# Nanobody variants against a DUF6894 family protein

The target is a DUF6894 family protein from Pseudoroseomonas vastitatis.

Target sequence: MPRFFFDFKDAKLEVRDGEGVDFSSHEEARKEGLATLAGLVRDRMCASHYDPFAMDIRDESGQVFFTATLTLDMRWTDQLSG

Starting nanobody, numbered sequentially: QVQLQESGGGLVQAGGSLRLSCAASGSFRRILAIGWYRQAPGKQRELVAHSFRVGIINYADSVKGRFTISRDNAKNTVYLQMNSLKPEDTAVYYCNALFLTPSGDLENYWGQGTQVTVSS

All structures and effects on binding described here are computed predictions, not measurements.

## p.Ile56Tyr and p.Leu106Tyr

Binder Ile56 in CDR2 touches target Phe8 and Leu40, while Leu106 in CDR3 meets target Ala38 and Arg42. What do two tyrosines do?

Predicted affinity hardly moves, and the starting design remains the running best. Tyr56 adds target Val15 and Tyr106 hydrogen-bonds to the target's Ala35 backbone, but lost contacts at positions 100 and 106 may offset this.

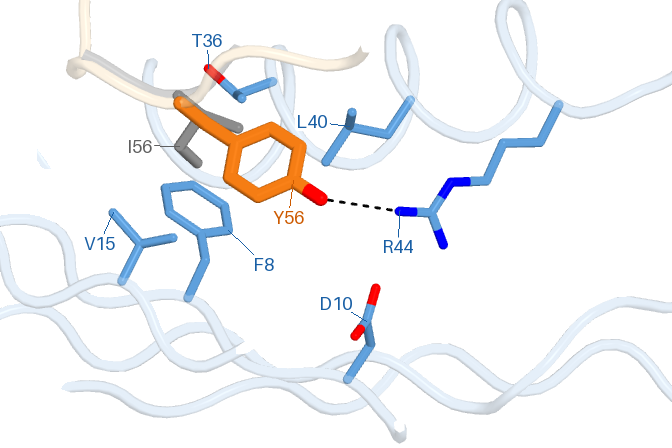
p.Ile56Tyr near target Phe8, Val15 and Leu40, with the old side chain gray, the new one orange and target residues blue. Only one of the repeated predictions is pictured each time, with dashes for its possible hydrogen bonds; a bond that most other predictions lack is treated as absent in the text.

## p.Phe52Met and p.Glu107Val

Phe52 in CDR2 rests on Thr36, Gly39 and Leu40 of a target helix, and Glu107 in CDR3 grazes target Arg42. How do methionine and valine fare?

The variant is far less likely to bind, by the model, with no reliable pose. Flexible methionine may cover the helix less well than a flat ring.

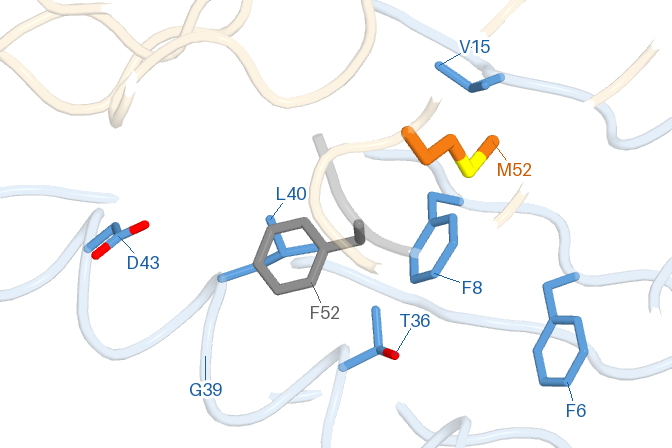
p.Phe52Met beside target Thr36, Gly39 and Leu40.

## p.Phe52Tyr and p.Ile56Tyr

Phe52 and Ile56 share contact with target Leu40. What if both become tyrosine?

Expected affinity is about unchanged, so neither is kept. Tyr52 hydrogen-bonds to target Asp43 and the Gly39 and Leu40 backbone; Tyr56 adds target Val15, Phe53 and Arg44. These extra contacts leave the tie unexplained.

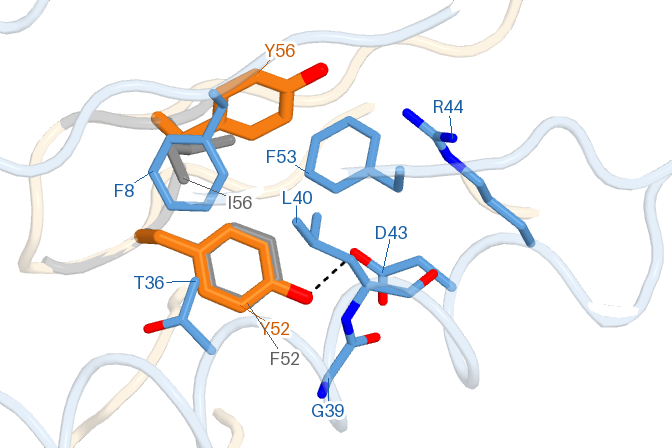
p.Phe52Tyr and p.Ile56Tyr with target Phe8, Leu40, Asp43 and Arg44.

## p.Val54Pro and p.Leu106Ala

Val54 in CDR2 contacts target Phe6, Glu32 and Thr36, and Leu106 lies against target Ala38 and Arg42. What follows from proline and alanine?

The pair is expected to reduce affinity sharply, and no convincing complex emerges. Proline may distort the loop, while alanine offers less packing surface.

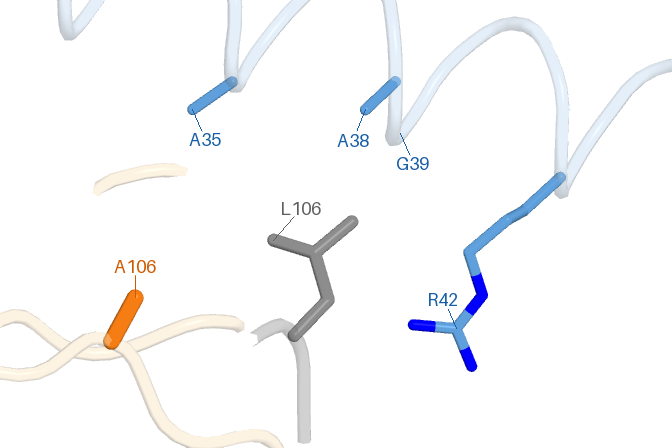
p.Leu106Ala overlaid on the earlier pose, near target Ala38 and Arg42.

## p.Val54Tyr and p.Asn108Phe

Val54 sits by target Phe6 and Thr36, whereas Asn108 in CDR3 only brushes target Arg42. How do aromatic rings behave here?

Binding becomes much less likely, by the model, and the pose is uncertain. Tyrosine may crowd valine's space, though Phe108 could also be responsible.

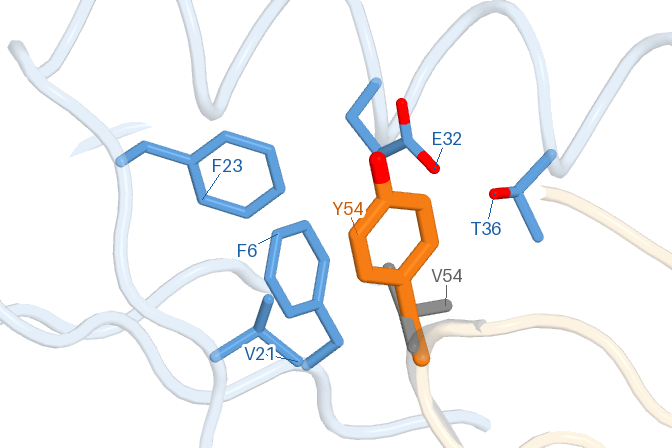
p.Val54Tyr overlaid on the earlier pose, near target Phe6, Glu32 and Thr36.

## p.Phe52Thr and p.Arg53Lys

Phe52 covers the target helix, and neighboring Arg53 forms a salt bridge with target Glu32. What happens with threonine and lysine?

A large drop in affinity is predicted, without a dependable pose. Lysine preserves the charge, so the missing ring is a plausible but unproven cause.

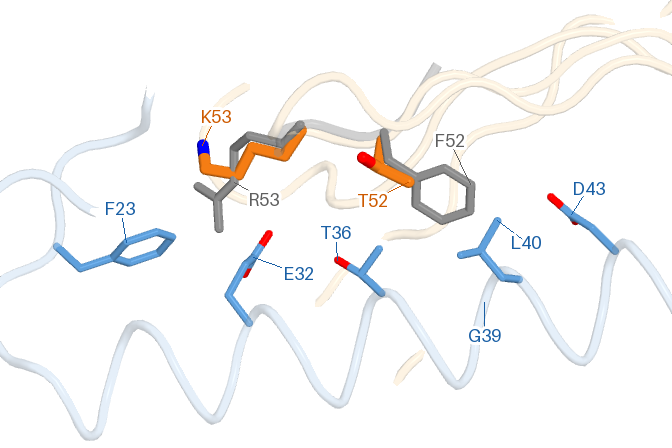
p.Phe52Thr and p.Arg53Lys overlaid on the earlier pose, with target Glu32, Thr36 and Leu40.

## p.Phe52Tyr and p.Leu106Tyr

Phe52 touches target Thr36, Gly39 and Leu40; Leu106 touches target Ala38 and Arg42. What does this pairing of tyrosines bring?

It is expected to enhance affinity and becomes the running best. Tyr52 retains its packing and hydrogen-bonds to target Asp43 and the Gly39 and Leu40 backbone, while Tyr106 bonds to the target's Ala35 backbone. Each earlier gave a tie alongside Tyr56, so either both are needed or Tyr56 masks a benefit.

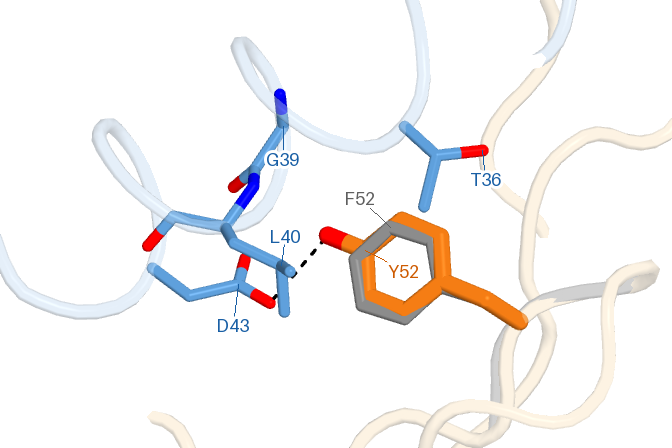
p.Phe52Tyr with target Thr36, Gly39, Leu40 and Asp43.

## p.Tyr52Ser and p.Leu98Val

Tyr52 both packs and hydrogen-bonds against the target helix, while Leu98 in CDR3 skims target Arg42. What do smaller side chains do?

Modelled affinity falls steeply, with no trustworthy pose. Serine has a hydroxyl but probably lacks tyrosine's reach and packing surface.

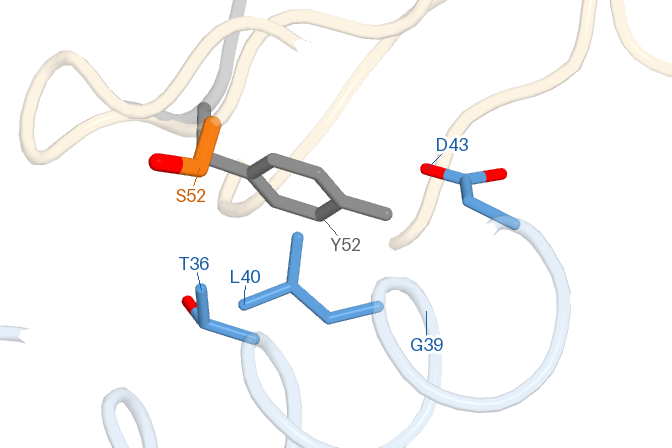
p.Tyr52Ser beside target Gly39, Leu40 and Asp43.

## p.Leu32Ile and p.Ile56Val

Binder Leu32 in CDR1 meets target Glu32 and Ala35, and Ile56 meets target Phe8 and Leu40. Do conservative replacements matter?

These are expected to reduce affinity. Both residues keep their partners, but binder Asn58 loses target Leu40 and Arg44. The shorter valine may loosen CDR2 packing.

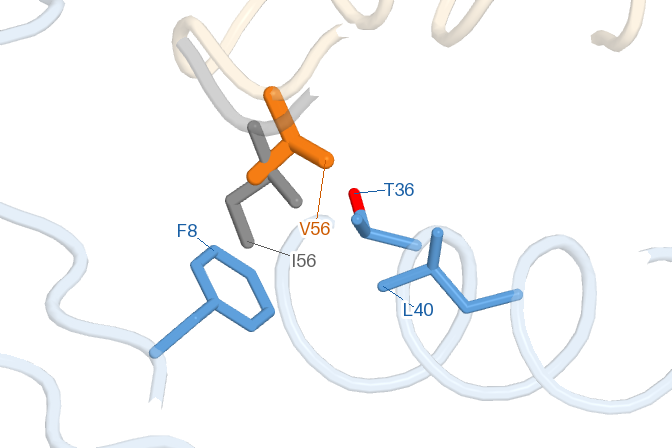
p.Ile56Val near target Phe8, Thr36 and Leu40.

## p.Tyr52Phe and p.Arg53Ser

Tyr52 hydrogen-bonds to target Asp43 and the helix backbone; Arg53 contacts target Phe23 and Glu32. How do phenylalanine and serine compare?

By the model, this variant is far less likely to bind. The pose shifts, Phe52 lacks the hydrogen bonds, and Ser53 scarcely reaches target Val21 and Glu32. New polar contacts elsewhere apparently fail to compensate.

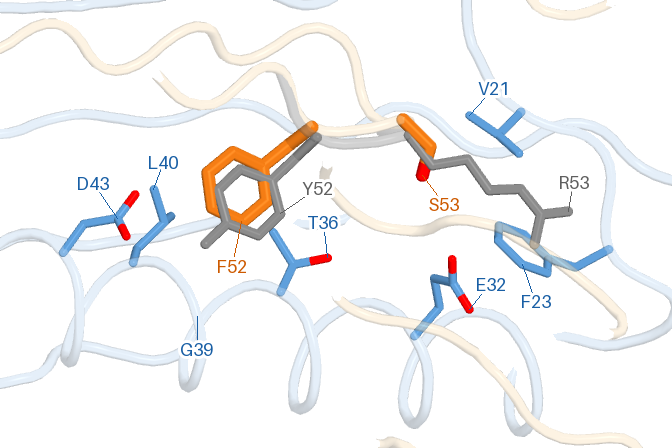
p.Tyr52Phe and p.Arg53Ser with target Phe23, Glu32 and Asp43.

## p.Asn58Leu and p.Gly104Asp

Asn58 in CDR2 touches target Leu40 and hydrogen-bonds to target Arg44; Gly104 in CDR3 has no stable contact. What do leucine and aspartate change?

Predicted affinity rises, making this the running best. Leu58 packs against target Leu40 and Asp43, while Asp104 finds no steady partner. Binder Arg30 pairs with target Glu32 and Tyr37 engages target Asp43 and Cys46, although two contacts with target Ala35 disappear. Nonpolar packing may help, but neither replacement is tested alone.

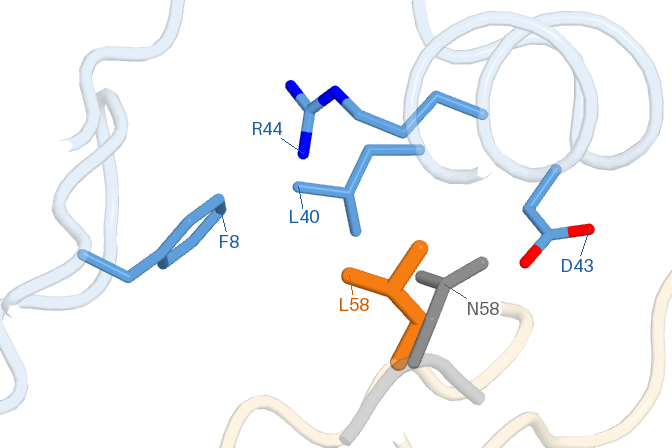
p.Asn58Leu near target Leu40, Asp43 and Arg44.

## p.Ala33Gly and p.Ile56Tyr

Ala33 in CDR1 makes no lasting contact, and Ile56 rests on target Phe8 and Leu40. What comes of glycine and tyrosine?

The variant is less likely to bind, by the model. Tyr56 adds target Val15 and Phe53, but Tyr52 loses target Gly39 and Leu58 loses target Leu40. The ring may displace its neighbors, or glycine may loosen CDR1.

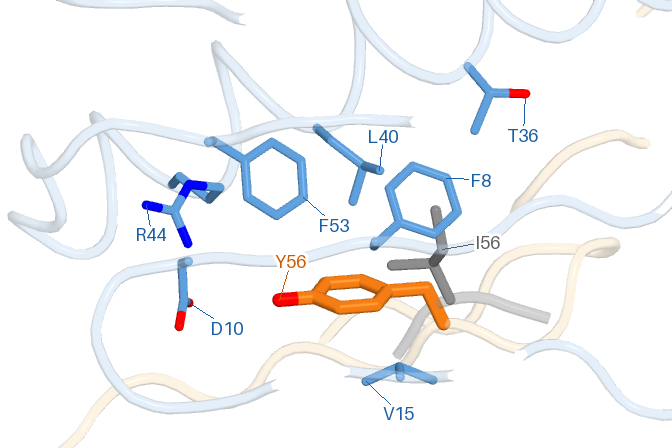
p.Ile56Tyr among target Phe8, Val15, Leu40 and Phe53.

## p.Arg53Ser and p.Ile57Leu

Arg53 pairs with target Glu32, while Ile57 in CDR2 has no consistent partner. What is the effect of serine and leucine?

Affinity is expected to drop substantially. Ser53 hydrogen-bonds to target Glu32, Leu57 gains no stable contact, and binder Asp61 loses its bond to target His49. Both Ser53 variants fare badly, suggesting that arginine's length or charge matters.

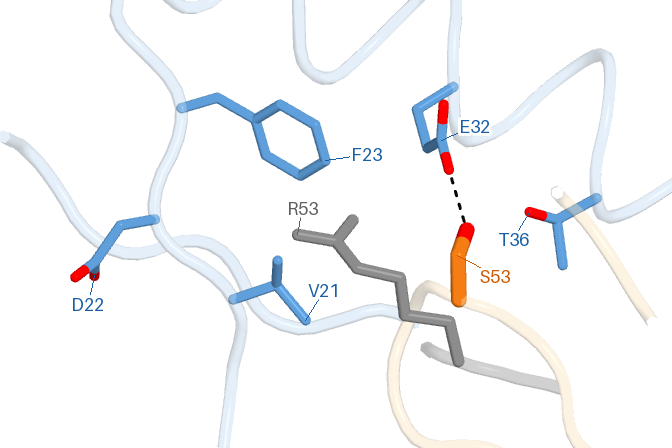
p.Arg53Ser near target Phe23 and Glu32.

## p.Leu32Val and p.Leu100Trp

Binder Leu32 now touches target Glu32, and Leu100 in CDR3 has no steady contact. What if the first shrinks and the second grows?

The combination is expected to enhance affinity and takes over as the running best. Val32 meets target Ala35, while Trp100 lies against target Lys31 and Ala35 and hydrogen-bonds to target Glu32. Binder Asp104 gains a salt bridge to target Lys31 and Tyr106 regains its backbone bond, though Arg53 loses its salt bridge. Valine may make room for the broad indole ring.

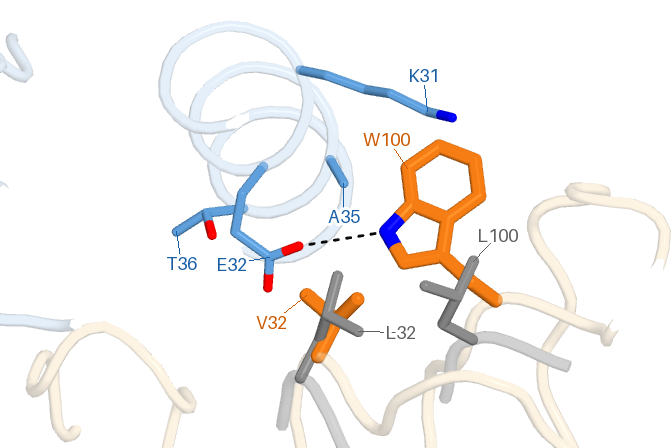
p.Leu32Val and p.Leu100Trp with target Lys31, Glu32 and Ala35.

## p.Ile56Leu and p.Tyr106Phe

Ile56 contacts target Phe8 and Leu40, and Tyr106 packs and hydrogen-bonds at target Ala35. How do leucine and phenylalanine perform?

The model sees little change in affinity, and the running best stands. Leu56 adds target Val15; Phe106 keeps the packing without the hydrogen bond. That bond may be dispensable, or the effects may cancel.

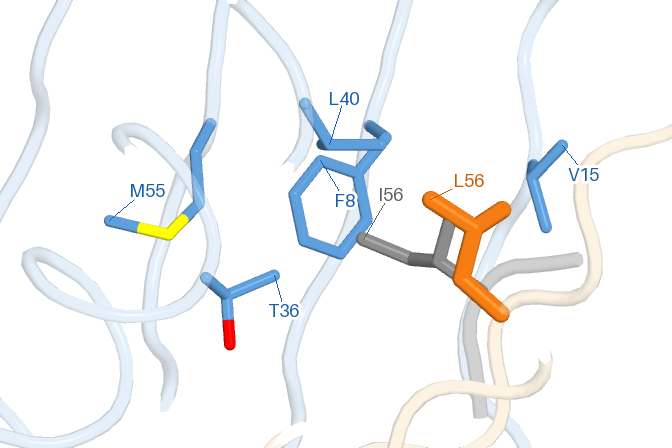
p.Ile56Leu near target Phe8, Val15 and Leu40.

## p.Tyr52Ala and p.Leu58Lys

Tyr52 spans target Thr36 to Asp43, and Leu58 now touches target Asp43 and Arg44. What results from alanine and lysine?

Binding is far less likely, by the model, which finds no credible pose. Alanine removes the ring, and target Arg44 may repel lysine.

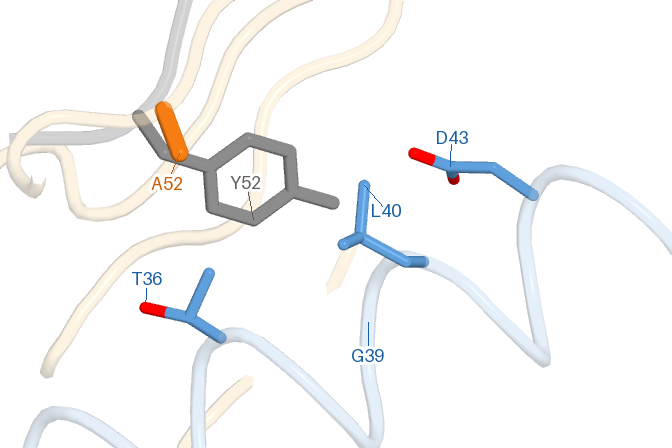
p.Tyr52Ala beside target Thr36, Gly39, Leu40 and Asp43.

## p.Val54Asp and p.Ile56Arg

Val54 touches target Phe6 and Thr36, and Ile56 touches target Phe8 and Leu40. How does this patch respond to charges?

The replacements are expected to reduce affinity greatly, leaving the pose unresolved. Burying charges against mostly nonpolar residues is probably costly.

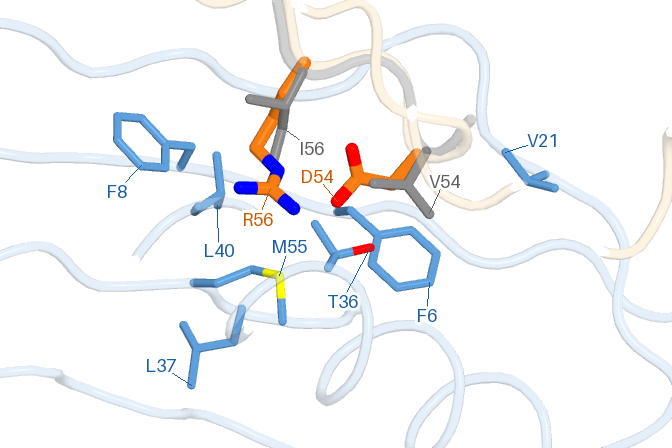
p.Val54Asp and p.Ile56Arg overlaid on the earlier pose, near target Phe6, Phe8 and Leu40.

## p.Arg30Leu and p.Tyr52Asp

Arg30 in CDR1 forms a salt bridge with target Glu32, and Tyr52 bonds to target Asp43. What do leucine and aspartate do here?

Predicted affinity plunges, and no pose is well supported. Leucine cannot form the salt bridge, and Asp52 would lose the ring while bringing like charge near target Asp43.

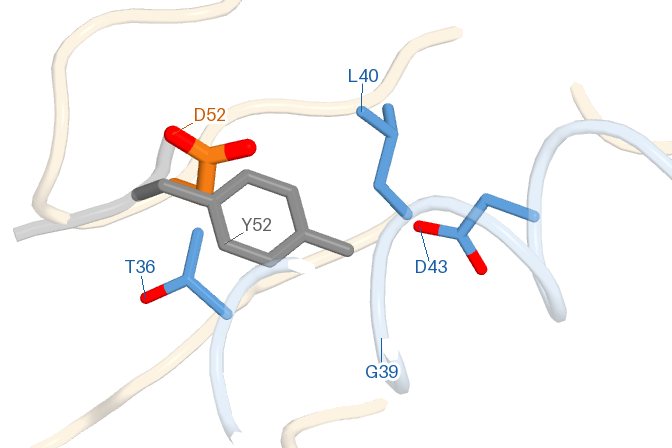
p.Tyr52Asp beside target Gly39, Leu40 and Asp43.

## What this target wants from a binder

The overall best carries p.Leu32Val, p.Phe52Tyr, p.Asn58Leu, p.Leu100Trp, p.Gly104Asp and p.Leu106Tyr. It is far more likely to bind than the starting design, by the model, and its interface is confidently predicted.

Final sequence: QVQLQESGGGLVQAGGSLRLSCAASGSFRRIVAIGWYRQAPGKQRELVAHSYRVGIILYADSVKGRFTISRDNAKNTVYLQMNSLKPEDTAVYYCNALFWTPSDDYENYWGQGTQVTVSS

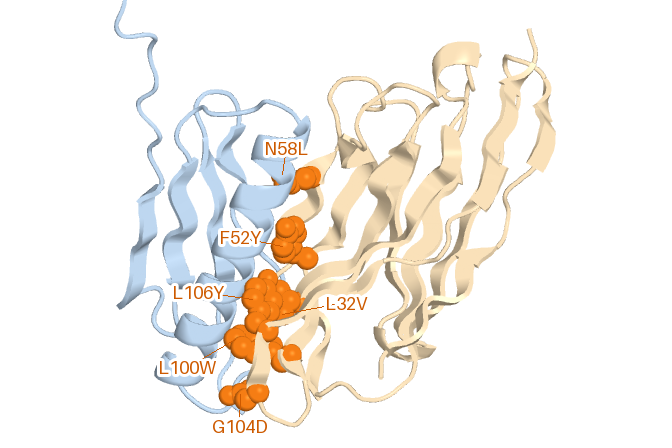
The final complex, with the target pale blue, the binder pale orange and changed side chains as orange spheres.

The predictions favor aromatic cover of the target helix from Lys31 to Asp43. That means a ring at binder position 52, preferably tyrosine with its hydrogen bonds, tryptophan at 100 beside a small Val32, and tyrosine or phenylalanine at 106. They also favor aliphatic side chains in CDR2: Val54 and isoleucine or leucine at 56 against target Phe6, Phe8 and Leu40, with Leu58 alongside.

Polar partners complete the modelled interface. Binder Arg30 and Asp104 complement target Glu32 and Lys31, Tyr37 and His50 bond to target Asp43, and Asn96 and Asn108 bond to target Arg42. Arg53 seems worth keeping even without its salt bridge.

The predictions disfavor nonaromatic residues at 52, serine at 53, proline or tyrosine at 54, and charges at 54 or 56, while tyrosine at 56 adds contacts without evident benefit. Because replacements always come in pairs, each single-position preference remains an inference.